# Designing a minibinder for very short patch repair endonuclease

The binder covers a surface of bacterial very short patch repair endonuclease that is formed mostly by helices, where aromatic side chains lie among lysines and arginines. Every structure and outcome here is computed, and none has been measured in the lab.

Target sequence: MSPEKRSAVMARIKGRDTGPERAVAEALRARGWDFETHARDLPGRPDILFREAGVAVFVDGDFWHGWKFPQWKDKLSEKWEAKIEANRQRDARNFRRLRRAGWRVVRIWEHQIGRDLPACIARIESLLPPCDGACIGSVTTRG

The starting binder has 64 residues, arranged as a proline-rich opening loop and two helices: PPPPPLEDMSAEEYRELARELRRAIRRIRRRIRREDRNSRFYGFILRIFFNPLREVAELARALQ

Predicted complex (target, then binder):
Amino acid sequence: MSPEKRSAVMARIKGRDTGPERAVAEALRARGWDFETHARDLPGRPDILFREAGVAVFVDGDFWHGWKFPQWKDKLSEKWEAKIEANRQRDARNFRRLRRAGWRVVRIWEHQIGRDLPACIARIESLLPPCDGACIGSVTTRG
Amino acid sequence: PPPPPLEDMSAEEYRELARELRRAIRRIRRRIRREDRNSRFYGFILRIFFNPLREVAELARALQ
């Protein structure tokens, strides 16, 4: 395995710059938005953060974060069922902490991105203030 | 964001998960054949297991 391929694999292990995550970030930038990525100072480390607007975005894998988990958990061994359930509970705690601190939390599942990325972007934008040029403000845009 | 198990998993744990996912996929496919091969519900669930399987197998090899 080439060093470049190993580096890309290790990045996926850390959960940074996944394909779905990149697609959302690129689409937002193409529409003129600026934002932080991989915020380390907040519960759950939101993938995309609009700090001034108070919007935290999570781009979550269907398997690892348990999309409709009650419907398929019986297909896993007890060990792996427990790991996915723990992730679901951690996510719920993180989202609760963010919301109590005043953040609006948007969760976008990987299958939703594959099905209709523009709809995912519209959901995010519905929580952002109107932007006359998307070039104002140092917190959520870079001018 | 990365779930905690991914950050701390060994190559053997990735191989174990790959085996688990393959088993789950086989189980779901057998059920689709028995009940209805046009079942959208089972097709959706099959994708949940198939999408991570390739990545997990790659990670297992990369960590050897």

## 1. P4→R

Q: Binder P4, in the opening loop, rests against target R90. Is P4→R a downgrade from the starting design?

A: No, it is predicted to be a lateral move, and it is set aside. The arginine only grazes R90, suggesting that the proline's contact matters little.

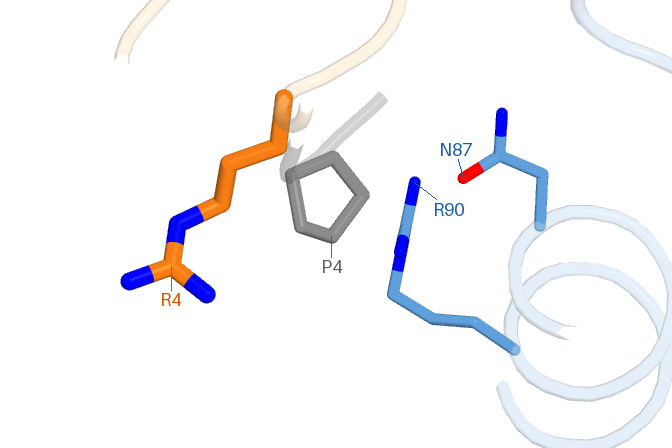
P4→R near target N87 and R90, with the old side chain gray, the new one orange and target residues blue. Each close-up shows one of several predicted models, with close polar atoms joined by dashes; the text counts only contacts that most of the models share.

## 2. L17→F

Q: Binder L17, in the first helix, lies against target W64 and W80. Is L17→F worth making?

A: Probably not, since binding is predicted to fall. The ring keeps both partners and adds target F63, while binder P4 and P52 also gain contacts. These contacts do not explain the loss, though leucine may simply fit the space better.

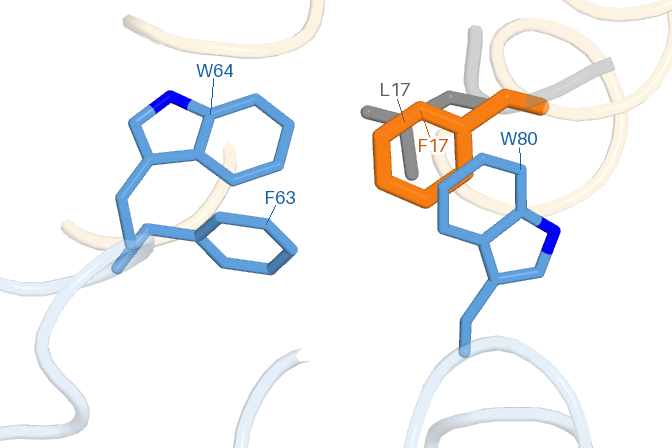
L17→F with target F63, W64 and W80.

## 3. P1→W

Q: Binder P1 touches target F58 and makes a backbone hydrogen bond to H65. How does P1→W fare?

A: About equally in the prediction, so proline stays. Tryptophan settles against target T18, P20, D60, G61 and E110 instead. The chain's tip seems able to trade partners freely.

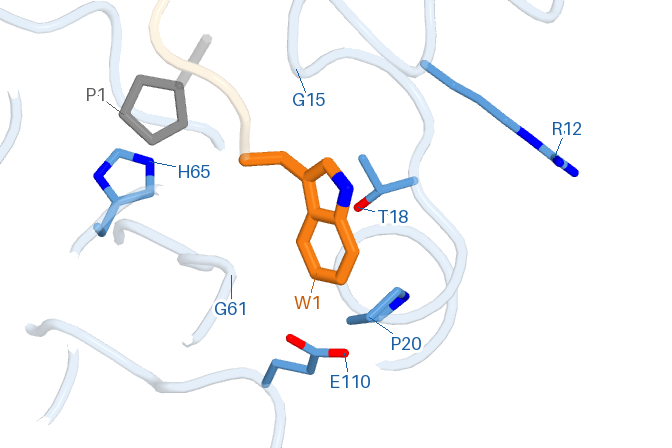
P1→W, with the old binder laid onto the new pose, near target T18, P20, G61 and E110.

## 4. F41→E

Q: Binder F41, in the second helix, leans on target Q71. Should F41→E count as a step down?

A: No, predicted binding is about level, and the candidate is not kept. Glutamate hardly reaches Q71, and binder E20 loses touch with target L76. The ring appears dispensable.

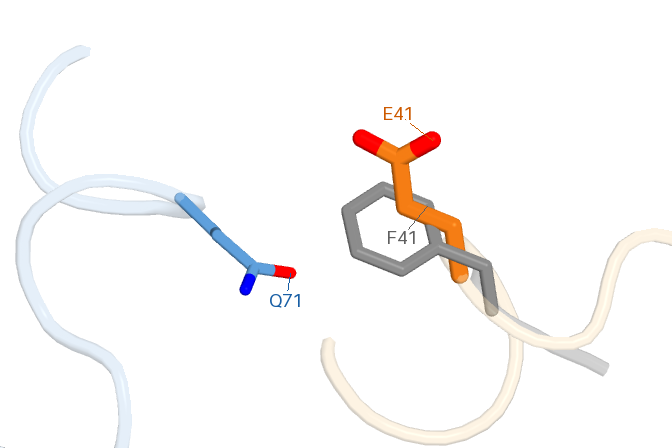
F41→E beside target Q71.

## 5. L17→P, F41→V, F49→Y, E55→M

Q: Binder L17 meets target W64 and W80, F41 meets Q71, F49 nestles among F63, W72, K75 and L76, and E55 pairs with R12. Are L17→P, F41→V, F49→Y and E55→M worthwhile together?

A: No, predicted binding drops sharply, and the binder cannot be placed reliably. Proline may disrupt the first helix, but no single substitution can be blamed.

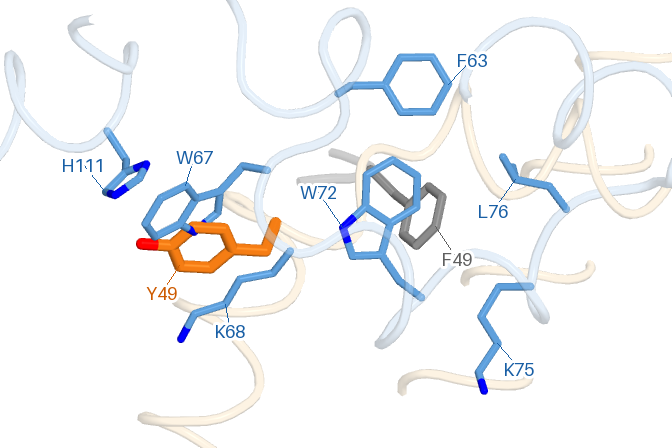
F49→Y, laid onto the earlier design's pose, near target F63, W72, K75 and L76.

## 6. L6→Y

Q: Binder L6, in the opening loop, contacts target W64. How does L6→Y compare?

A: It is predicted to fare better and becomes the best design so far. Tyrosine touches both target M10 and W64, probably because its broad ring can span the two hydrophobic side chains. Binder M9 also reaches target W64 and L63 reaches V9, while I48 leaves D62.

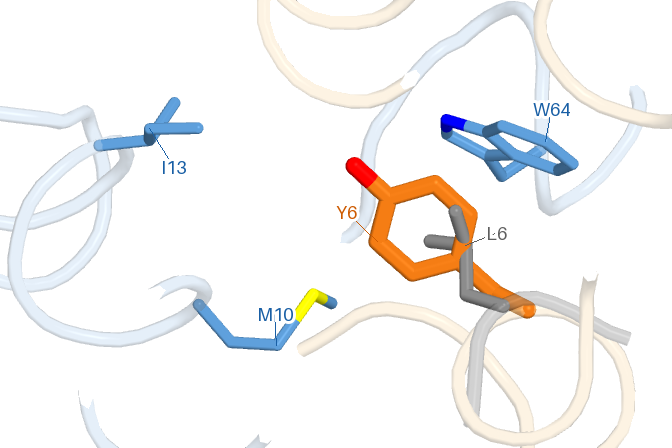
L6→Y with target M10, I13 and W64.

## 7. P1→A, E20→D, L59→R, A62→Q

Q: Binder E20 hydrogen-bonds to target S77 and rests on W80, L59 covers M10 and I13, and P1 and A62 make only glancing contacts. Is combining P1→A, E20→D, L59→R and A62→Q a downgrade?

A: Yes, the prediction is worse, so Y6 continues without them. The binder moves, and although A1 gains a backbone hydrogen bond to target D47, D20 loses the bonds to S77. Binder R59 and Q62 find no stable partners. A shortened acid and a charge facing a hydrophobic patch are both plausible causes.

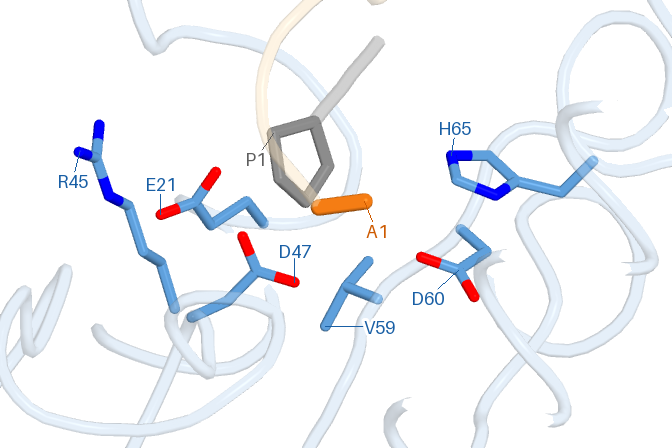
P1→A near target R45, D47, D60 and H65.

## 8. P1→S

Q: Binder P1 now just brushes target R45. Is P1→S worth a try?

A: Not for binding, as no real change is expected, and proline remains. Serine skims target R40, L42, G44 and R45, again suggesting a loosely held tip.

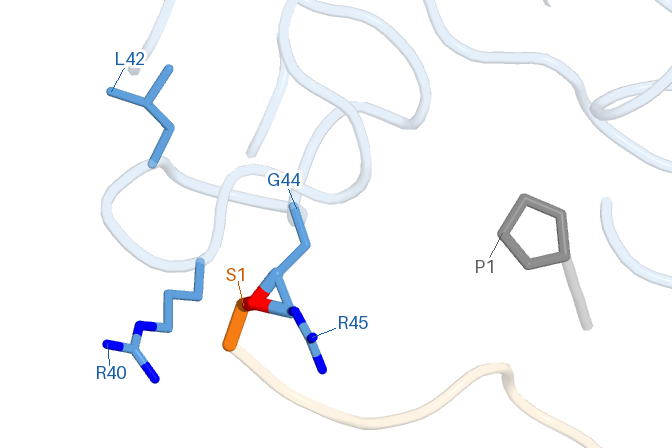
P1→S, with the old binder laid onto the new pose, near target R40, L42, G44 and R45.

## 9. I48→M

Q: Binder I48, in the second helix, sits against target F63 and W72. How does I48→M perform?

A: About equally in the model, so it is not adopted. Methionine keeps both partners and adds target D62 and W67. It probably preserves the hydrophobic fit, while its extra reach earns nothing.

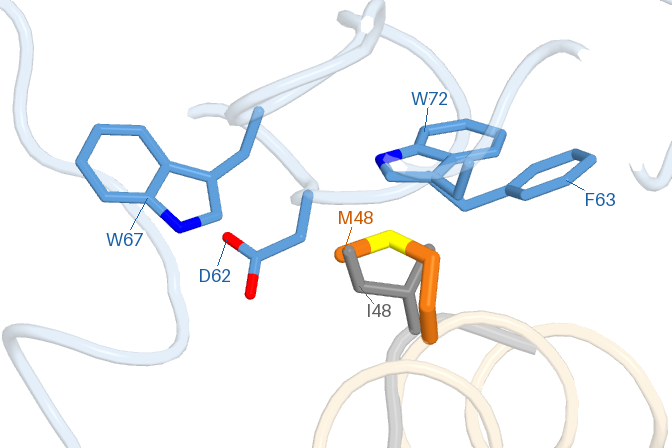
I48→M with target D62, F63, W67 and W72.

## 10. P4→R, E13→D, Y14→F, F41→M

Q: Binder P4 touches target R90, E13 forms a salt bridge with K83, Y14 grazes M10, and F41 grazes Q71. Do P4→R, E13→D, Y14→F and F41→M amount to a downgrade?

A: No, they are a predicted upgrade, and all four join the best design so far. Binder D13 pairs with target K79 and touches W80, while F14 sits more firmly on M10. Target K83 now engages binder P5, D8 and M9. Binder M41 still hardly meets Q71, and R4 lies near the like charges of target K14 and R45.

A better-seated loop may explain the gain, but the credit belongs to the group. P4→R alone made no difference earlier.

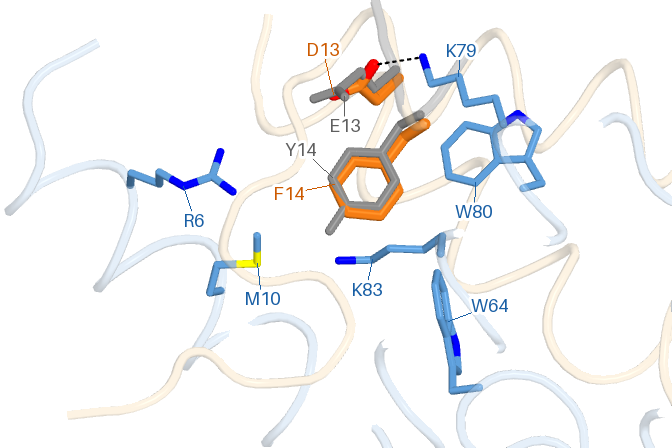
E13→D and Y14→F with target M10, K79, W80 and K83.

## 11. I45→L, F49→I, L59→W, Q64→F

Q: Binder I45 contacts target W72, F49 lies among F63, W72, K75 and L76, L59 covers M10 and I13, and the terminal Q64 brushes M1. Would I45→L, F49→I, L59→W and Q64→F pay off?

A: No, a large fall in binding is predicted, and they are dropped. Binder L45, W59 and F64 keep their predecessors' partners, but I49 retains only a faint touch on target K75. The opening loop also loses its hold on target R6 and M10. Removing the ring at position 49 is a likely cause, though it is not tested alone.

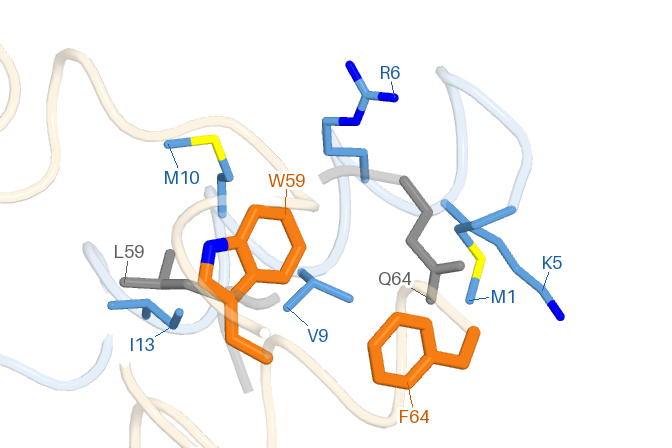
L59→W and Q64→F near target M1, V9, M10 and I13.

## 12. E7→D

Q: Binder E7 makes a backbone hydrogen bond to target R6. How does E7→D compare with the best design so far?

A: The two are predicted to be about equal, so glutamate stays. The bond survives, as one would expect when it does not depend on side-chain length.

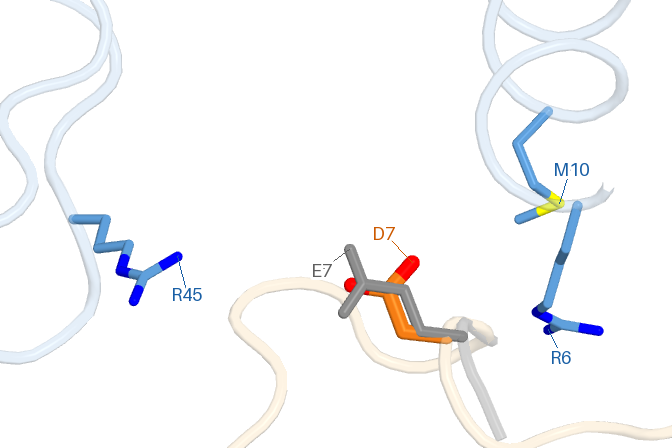
E7→D near target R6, M10 and R45.

## 13. I48→K

Q: Binder I48 still rests on target F63 and W72, with D62 nearby. Is I48→K a step backward?

A: Yes, a large one in the prediction, and it is discarded. Lysine forms a salt bridge with target D62 but loses F63, and binder I45 comes away from W72. Since methionine was tolerated, the likely problem is placing a charge against aromatic rings.

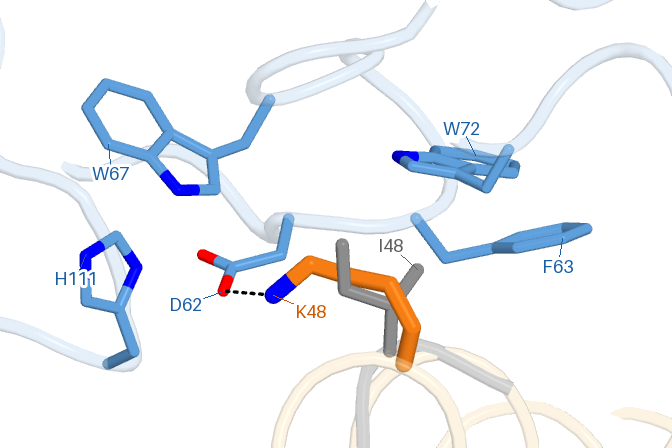
I48→K with target D62, F63, W67 and W72.

## 14. E7→R, L17→P, F49→R, L63→K

Q: Binder E7 bonds to target R6, L17 and F49 flank the aromatic patch around F63, and L63 touches M1, R6 and V9. Is there value in E7→R, L17→P, F49→R and L63→K?

A: Probably not. Predicted binding is far weaker, with no dependable arrangement of the complex, so none is kept. A proline within a helix and added positive charge facing a basic surface could each contribute.

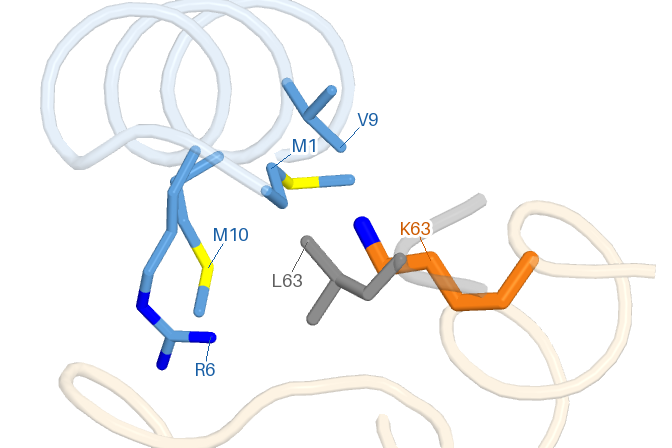
L63→K, laid onto the earlier design's pose, near target M1, R6, V9 and M10.

## 15. R4→Y, F14→L, L17→K, A24→L

Q: Binder R4 lies near target K14 and R45, F14 touches M10, L17 meets F63, W64 and W80, and A24 skims K75. How do R4→Y, F14→L, L17→K and A24→L fare?

A: Far worse in the prediction, and they are abandoned. The binder's placement is too uncertain to read contacts from. Lysine among the target's aromatic rings is a suspect, but the effects cannot be separated.

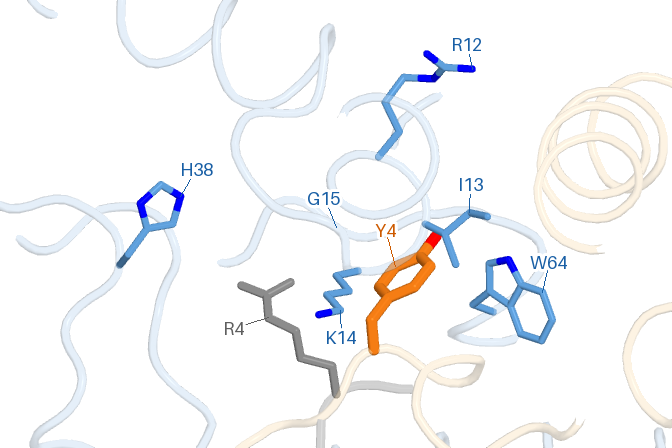
R4→Y near target R12, I13, K14 and W64.

## 16. P3→E

Q: Binder P3 makes slight contact with target R90. Is P3→E a downgrade?

A: No, it is predicted to be a sideways move, and it is not retained. Glutamate hydrogen-bonds to target N94 and the backbone of G44. Binder R4 and E7 gain salt bridges to target D47 and R45, respectively, but binder F14 loses M10. The gains and the loss may cancel.

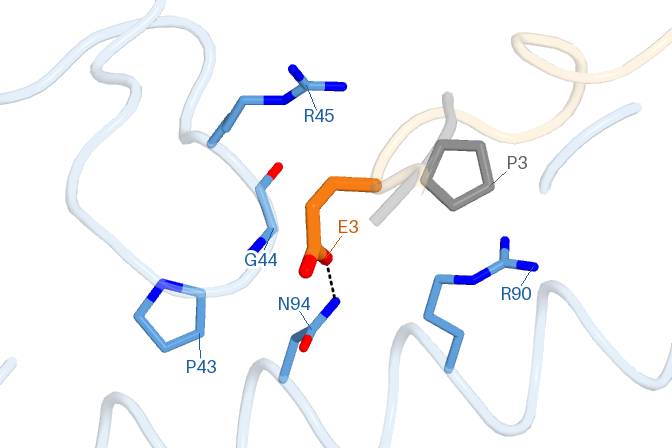
P3→E near target G44, R45, R90 and N94.

## What this target wants

The best design overall is candidate 10, which carries P4→R, L6→Y, E13→D, Y14→F and F41→M and is predicted to bind far better than the start.

Final sequence: PPPRPYEDMSAEDFRELARELRRAIRRIRRRIRREDRNSRMYGFILRIFFNPLREVAELARALQ

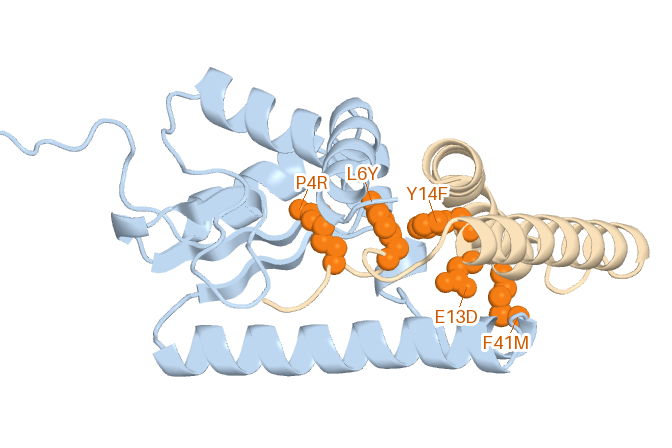
The final complex, with the target pale blue, the binder pale orange and side chains that differ from the start as orange spheres.

The predictions favor hydrophobic coverage of target F63, W64, W72 and W80. On the binder, that means leucine rather than phenylalanine at 17, isoleucine or methionine at 48, and probably an aromatic ring at 49. Tyrosine at 6 links target W64 to M10, and binder F14, L59 and L63 cover the target's N-terminal helix.

Around this core, the favored model places binder acids at 8, 13 and 16 against target K83 and K79, with binder E20 bonded to target S77. None of these is tested alone. Binder positions 1, 3, 4, 7 and 41 tolerate the single substitutions tried.

The predictions argue against lysine at binder position 48 and, less directly, against charge at 17, 49 or 59 and proline within the first helix. Extra contacts or a new salt bridge do not by themselves improve predicted binding.